# Mutations in a minibinder against a DUF3817 domain-containing protein

The target is a DUF3817 domain-containing protein from Actinomycetes.

Target sequence: MSTPETPAPADSQEPLVPLSSIQKALASYRVLAWATGLWLIALCYEMVRKYGFGDDSLSWIAVVHGWVYFAYLIATANLAVKVRWPLGRALGTLISGTVPVLGLIVEHFQTQDVKKRFGL

Starting binder sequence: GIAKVILIAAKINLLHNAIFIKLDQEQAGPNDPVVILAKEQLEINGHLTVEIVKEIIEDDDDDEEEVEEDLELLEEFEEFHEELLEFVEQ

Folding the sequences together gives this model.
Amino acid sequence: MSTPETPAPADSQEPLVPLSSIQKALASYRVLAWATGLWLIALCYEMVRKYGFGDDSLSWIAVVHGWVYFAYLIATANLAVKVRWPLGRALGTLISGTVPVLGLIVEHFQTQDVKKRFGL
Amino acid sequence: GIAKVILIAAKINLLHNAIFIKLDQEQAGPNDPVVILAKEQLEINGHLTVEIVKEIIEDDDDDEEEVEEDLELLEEFEEFHEELLEFVEQ
């Protein structure tokens, strides 16, 4: 038994993938962009403590950030494929996640753009 | 597409990780638990990237030329990953 297909919003582009898939990919991107960005700020604090004050008790933050960024990489690539970002935009988004604060600013604008394009 | 995005981003990420490993190793020594964990992370993330990209290449219906290009990028990434592993062991 097939379910009725819900029509896309009139002002939106018709995506090649279901909107629910794009919503999930966007949600994953947002969560991991914020997790990566906050852990990067924590990493900046760790570096100040380690190299400015000789306190290396926080070195584990770098390992956690590394794993969080890898998850962010996968989530961003998944979103980029689903919304058909060009290579440069996808790479620029991933690189912004390596600069303190910039990844959070970029997340805001990328989220607004995806929501506008797909009527979310 | 997507294989190239993943491989380029992973190269940048692994390079960043290797630099931090080297800095931490010089300060804390090669036997510090955090340095050991970070080296394991570098190794695992490189291998995971290769497995993910292999799955993407195998599942694609792309033409032979695009598949060959993606395989060349994958080989370049594997060589880069090996160089980083050697770098952190110096």

All structures and effects described here are computed predictions, untested by experiment.

## Variant 1: tyrosine in place of Ile2, isoleucine in place of Ala10, glutamate in place of Gln27

The starting binder is the first reference. On its first helix, Ile2 rests against target Ala77 and Val81, Ala10 grazes target Leu73, and Gln27 meets target Lys50. Together, the mutations are predicted to hurt binding, and they are discarded.

Tyr2 hydrogen-bonds to the target backbone at Ala80 and Trp85, and Ile10 contacts target Phe70 and Leu73. Glu27 lies near target Asp56, where charge repulsion may outweigh these gains.

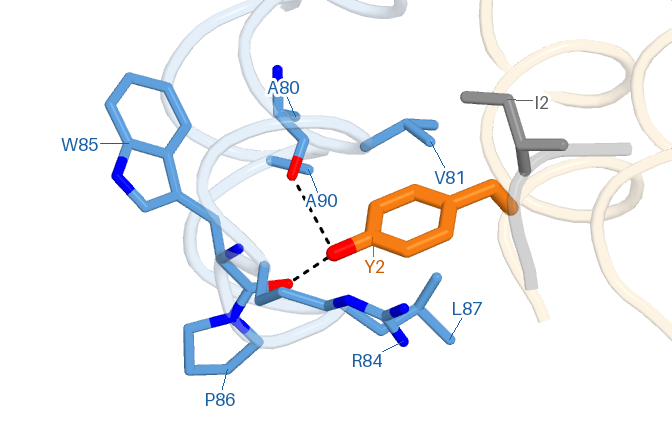
Tyrosine (orange) in place of Ile2 (gray), with target residues including Ala80, Val81 and Trp85 in blue. Dashes in these pictures mark polar contacts in a single prediction; the description keeps to bonds found in a majority of the models.

## Variant 2: histidine in place of Asn13

Asn13, on the binder's first helix, lies against target Tyr69. With histidine here, predicted binding goes up, and this variant becomes the reference.

His13 keeps that contact, reaches target Gly66 and hydrogen-bonds to its backbone. Glycine leaves the backbone accessible, which probably suits a larger polar side chain. The gain comes despite lost contacts with target Met47, Leu94 and Ile95.

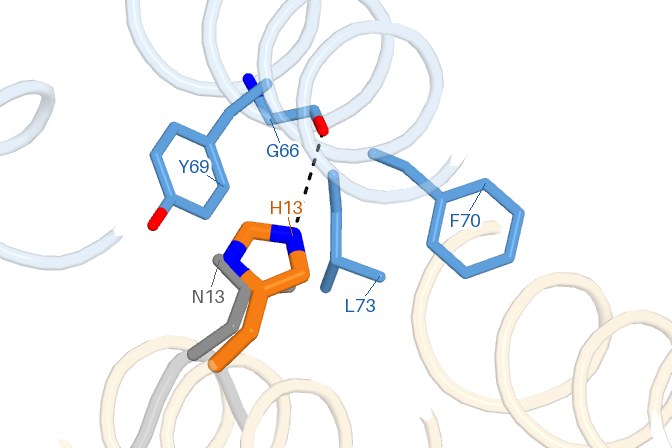
Histidine in place of Asn13, beside target Gly66, Tyr69, Phe70 and Leu73.

## Variant 3: asparagine in place of His13, glutamine in place of Asn45

Binder His13 bonds to target Gly66, while Asn45, on the second helix, touches target Trp67 and Phe70. The predicted effect of the pair is that binding gets neither stronger nor weaker, so the reference stands.

Asn13 retains only target Tyr69, but the longer Gln45 takes up a hydrogen bond to the Gly66 backbone. A gain at position 45 plausibly offsets the loss of histidine.

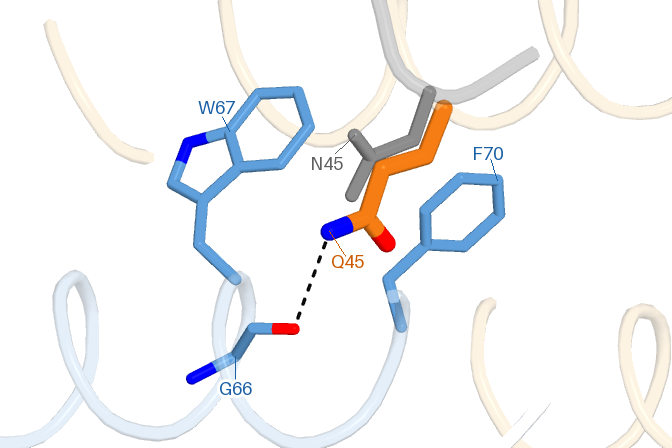
Glutamine in place of Asn45, beside target Gly66, Trp67 and Phe70.

## Variant 4: isoleucine in place of both Gln41 and Thr49

On the binder's second helix, Gln41 hydrogen-bonds to the backbone of target Val63 and touches Gly66 and Trp67. Binder Thr49 only brushes target Phe70. The two isoleucines are predicted to hurt binding severely and are dropped.

This variant cannot be placed reliably on the target, so no contacts explain the loss or assign it to either mutation.

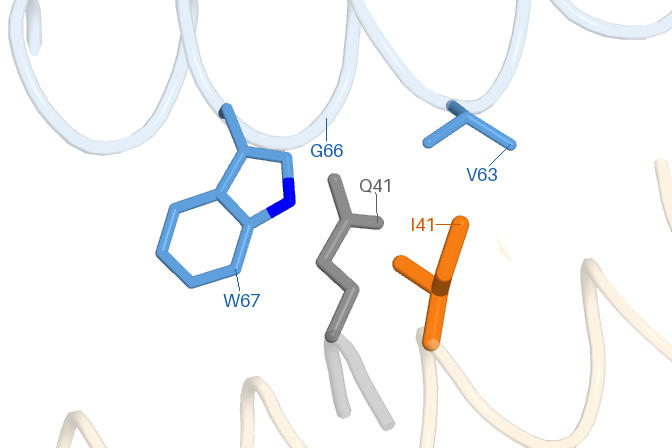
Isoleucine in place of Gln41, with target Val63, Gly66 and Trp67.

## Variant 5: isoleucine in place of both Phe20 and Asp24

On the reference's first helix, Phe20 has no consistent partner, and Asp24 forms a salt bridge with target Lys50. With both changed to isoleucine, predicted binding goes down sharply, and the reference is retained.

No dependable bound structure emerges. Isoleucine cannot form the salt bridge, which is a plausible cause, although that mutation is not tested alone.

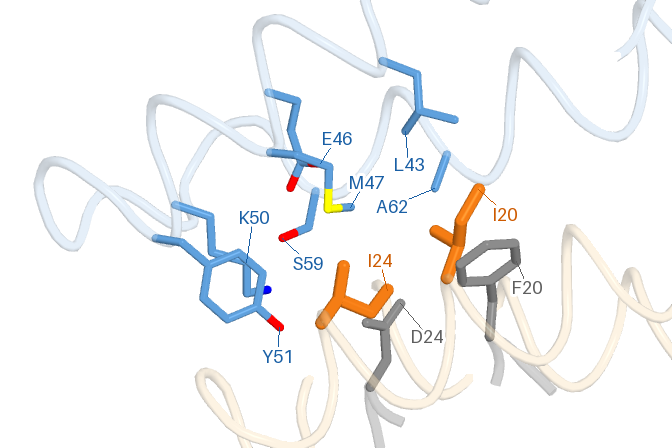
Isoleucine in place of Phe20 and Asp24, with target residues including Glu46, Met47 and Lys50.

## Variant 6: valine in place of both Ile8 and Ile44, threonine in place of Ile52

Binder Ile8, on the first helix, contacts target Leu91. On the second, Ile44 and Ile52 meet target Trp67 and Ile74, respectively. The predicted effect of these mutations is that binding gets much weaker, and none is kept.

The bound arrangement is uncertain. Shortening three hydrophobic side chains, and making one polar, may remove too much packing at once.

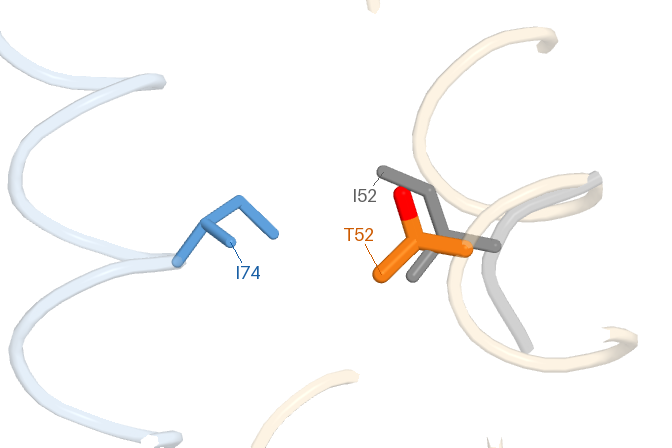
Threonine in place of Ile52, with target Ile74.

## Variant 7: glycine in place of Val34

Val34, on the binder's second helix, sits against target Ser59 and Trp60. Glycine here is predicted to hurt binding greatly, so valine stays.

Gly34 only skims target Ser59 and Val63, and renewed contacts elsewhere with target Met47, Leu94 and Ile95 do not compensate. The loss probably reflects missing packing against the tryptophan, and glycine may also loosen the helix.

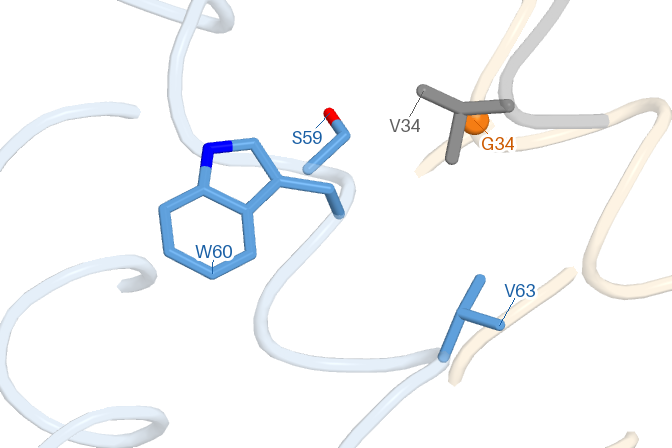
Glycine in place of Val34, near target Ser59, Trp60 and Val63.

## Variant 8: isoleucine in place of Val5, glutamine in place of Asn45

Val5, on the binder's first helix, touches target Leu87 and Ala90, and binder Asn45 touches target Trp67 and Phe70. With both mutations, predicted binding goes up substantially, giving a new reference.

The old contacts persist, while Ile5 adds target Ala77 and Gln45 hydrogen-bonds to the backbone of target Gly66, this time with His13 present. Variant 3 suggests that glutamine contributes, but the two mutations are not separated here.

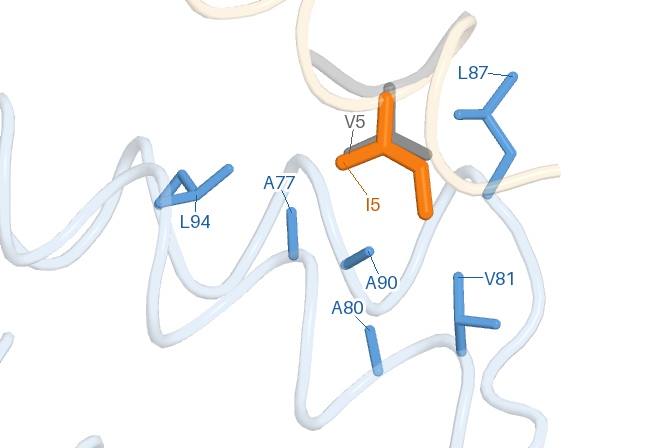
Isoleucine in place of Val5, among target residues including Ala77, Leu87 and Ala90.

## Variant 9: isoleucine in place of Val34

Binder Val34 still contacts target Ser59 and Trp60. The computed effect of isoleucine is that binding gets neither stronger nor weaker, and the reference is unchanged.

Ile34 has the same partners, and binder Leu37 gains a contact with target Val63. Either branched side chain appears to supply what glycine lacks.

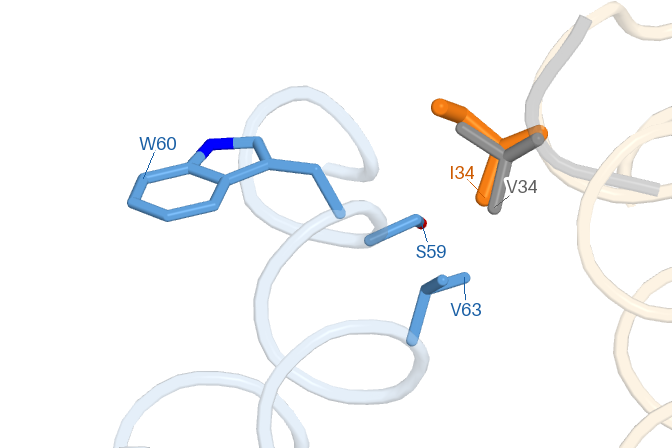
Isoleucine in place of Val34, near target Ser59, Trp60 and Val63.

## Variant 10: aspartate in place of Ile2

Binder Ile2 lies against target Ala77 and Val81. With aspartate here, predicted binding stays put, and the mutation is not adopted.

Asp2 keeps only the Val81 contact. A position so near the end of the chain may be exposed enough to accommodate a charge.

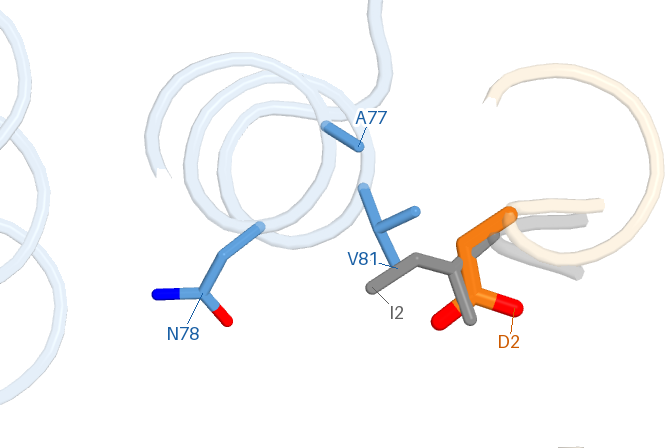
Aspartate in place of Ile2, beside target Ala77, Asn78 and Val81.

## Variant 11: valine in place of Ile5, glutamine in place of both His16 and Asn17

Binder Ile5 contacts target Ala77, Leu87 and Ala90. Further along the binder's first helix, His16 and Asn17 have no stable partners. The combination is predicted to help binding and becomes the reference.

Val5 trades target Ala77 for Leu91, while Gln16 and Gln17 merely graze target Thr98 and Gly66, respectively. Binder Ala9 gains target Leu94 and binder Phe20 gains target Leu43, although binder Asp24 nears the like charge of target Glu46. The helix may sit better overall, but no single mutation can be credited.

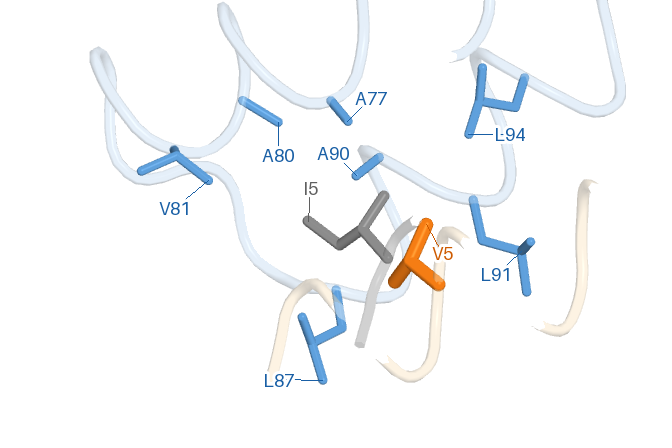
Valine in place of Ile5, among target residues including Leu87, Ala90 and Leu91.

## Variant 12: glutamate in place of Gln45

Binder Gln45 bonds to the backbone of target Gly66 and lies along Trp67 and Phe70. The expected effect of glutamate is little change in binding, so glutamine remains.

Glu45 keeps both aromatic contacts but lacks the amide donor and loses the hydrogen bond. Binder Gln41 also loses touch with target Gly66. Side-chain length and packing may therefore matter more than the bond.

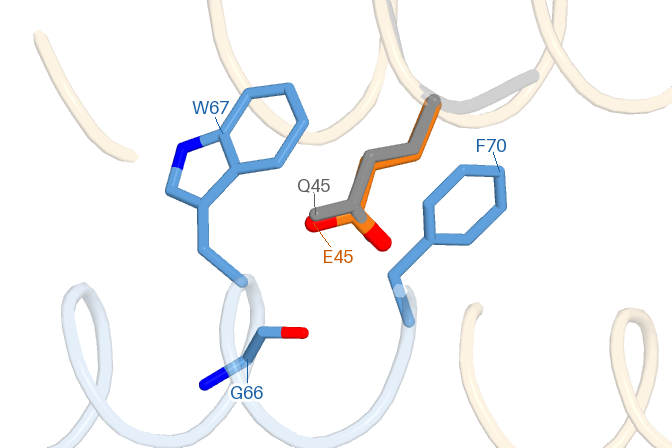
Glutamate in place of Gln45, beside target Gly66, Trp67 and Phe70.

## Variant 13: methionine in place of His13, leucine in place of Gln45

Both binder residues hydrogen-bond to target Gly66. His13 also touches target Tyr69, and Gln45 touches target Trp67 and Phe70. The pair of mutations is not predicted to change binding appreciably and is set aside.

Met13 contacts target Tyr69 and Phe70, and Leu45 keeps both aromatic partners. Binder Gln16 settles against target Thr98, while binder Leu48 loses target Trp67. Hydrophobic packing apparently makes up for the two lost hydrogen bonds.

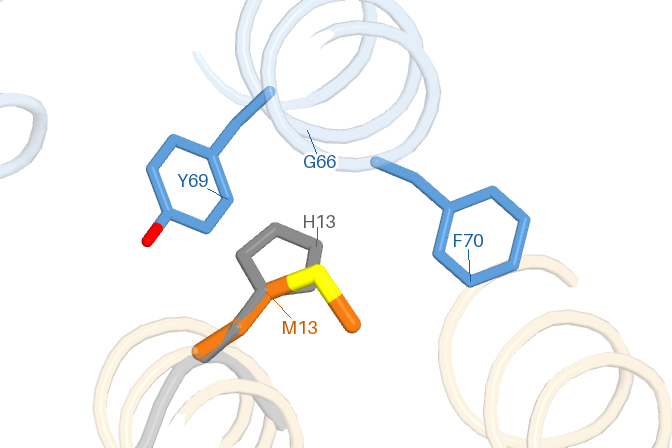
Methionine in place of His13, beside target Gly66, Tyr69 and Phe70.

## Variant 14: aspartate in place of Phe20

Binder Phe20 now rests on target Leu43 and Met47. With aspartate here, computed binding stays about level, and the reference stands.

Asp20 makes no lasting contact, so the ring's packing seems dispensable. This points toward Asp24 as the cause in variant 5, though the reference and the replacement at position 20 differ.

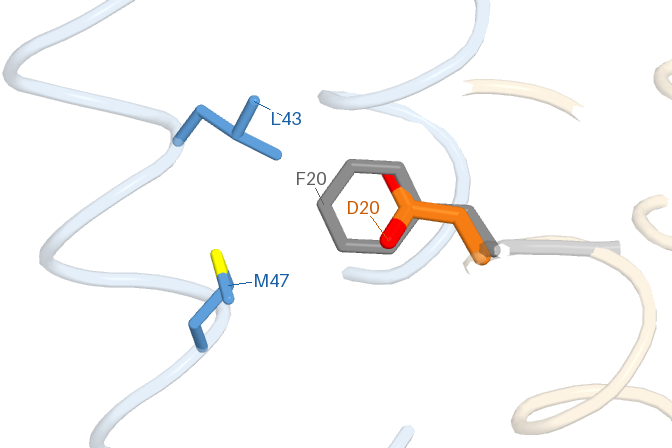
Aspartate in place of Phe20, with target Leu43 and Met47.

## Variant 15: alanine in place of Gln41, tyrosine in place of Leu48

Binder Gln41 touches target Val63, Gly66 and Trp67, bonding to the Val63 backbone. Leu48, also on the binder's second helix, meets target Trp67 and Phe70. Binding is expected to get neither stronger nor weaker, and neither mutation is carried forward.

Ala41 retains only target Trp67, Tyr48 retains only target Phe70, and binder Gln45 loses its hydrogen bond. The contacts do not explain why these losses are tolerated.

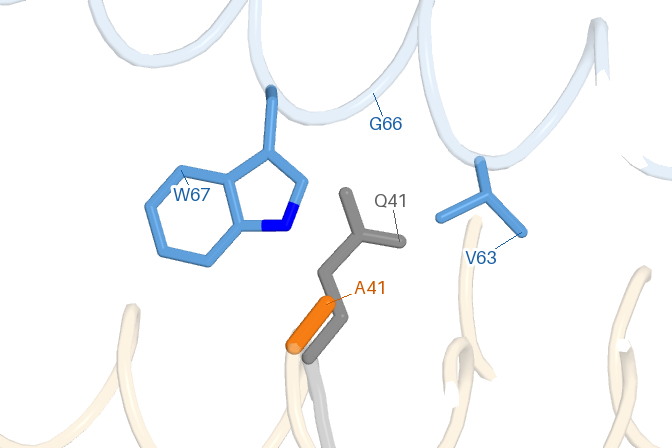
Alanine in place of Gln41, near target Val63, Gly66 and Trp67.

## Variant 16: glutamine in place of Asp24, tryptophan in place of Gln41, tyrosine in place of Ile52

Binder Asp24 pairs with target Lys50 near Glu46, binder Gln41 bonds to target Val63, and binder Ile52 contacts target Phe70 and Ile74. These mutations are predicted to hurt binding severely and are rejected.

Gln24 exchanges the salt bridge for hydrogen bonds to target Lys50 and Ser59. Trp41 touches target Val63 and Trp67 without the backbone bond, and Tyr52 keeps only target Ile74. Binder Phe20 shifts from target Leu43 and Met47 to Ala62, and binder Ile2 loses target Ala77. The missing charge, the added bulk or both may unsettle the fit.

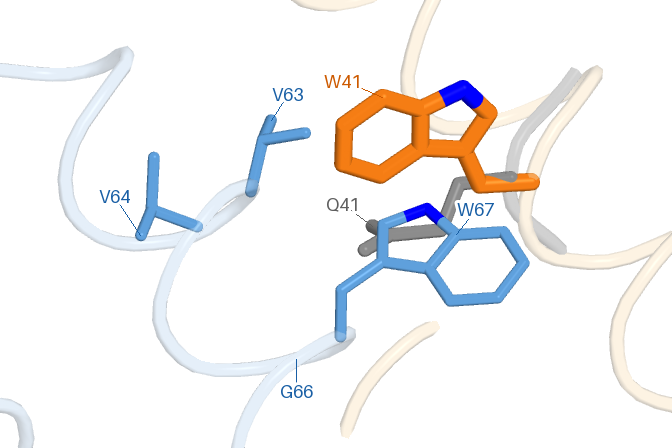
Tryptophan in place of Gln41, near target Val63, Val64, Gly66 and Trp67.

## The final design and what the target favors

The best design is variant 11, predicted to bind far better than the start. It carries histidine in place of Asn13 and glutamine in place of His16, Asn17 and Asn45.

Final binder sequence: GIAKVILIAAKIHLLQQAIFIKLDQEQAGPNDPVVILAKEQLEIQGHLTVEIVKEIIEDDDDDEEEVEEDLELLEEFEEFHEELLEFVEQ

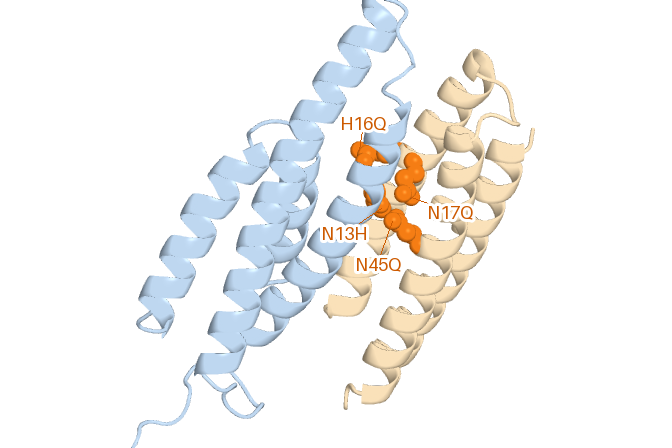
The final complex, with the target pale blue, the binder pale orange and side chains that differ from the start as orange spheres.

The predictions favor two helices presenting a largely hydrophobic face. Binder positions 5, 6, 8, 9 and 12 cover the target patch around Leu73, Leu87, Leu91 and Ile95, while binder Ile44, Leu48 and Ile52 cover target Trp67, Phe70 and Ile74. Position 34 favors valine or isoleucine against target Trp60. Near target Gly66, positions 13 and 45 favor side chains larger than asparagine: histidine and glutamine reach the backbone, and methionine with leucine serves about equally well. Aspartate at position 24, opposite target Lys50, appears worth keeping, whereas positions 2 and 20 tolerate losing their hydrophobic side chains.

The clearest change to avoid is glycine at position 34. On evidence from combined mutations only, the predictions also disfavor trimming several interface isoleucines, removing the charge at position 24, putting isoleucine or tryptophan at position 41, and placing glutamate at position 27 near target Asp56.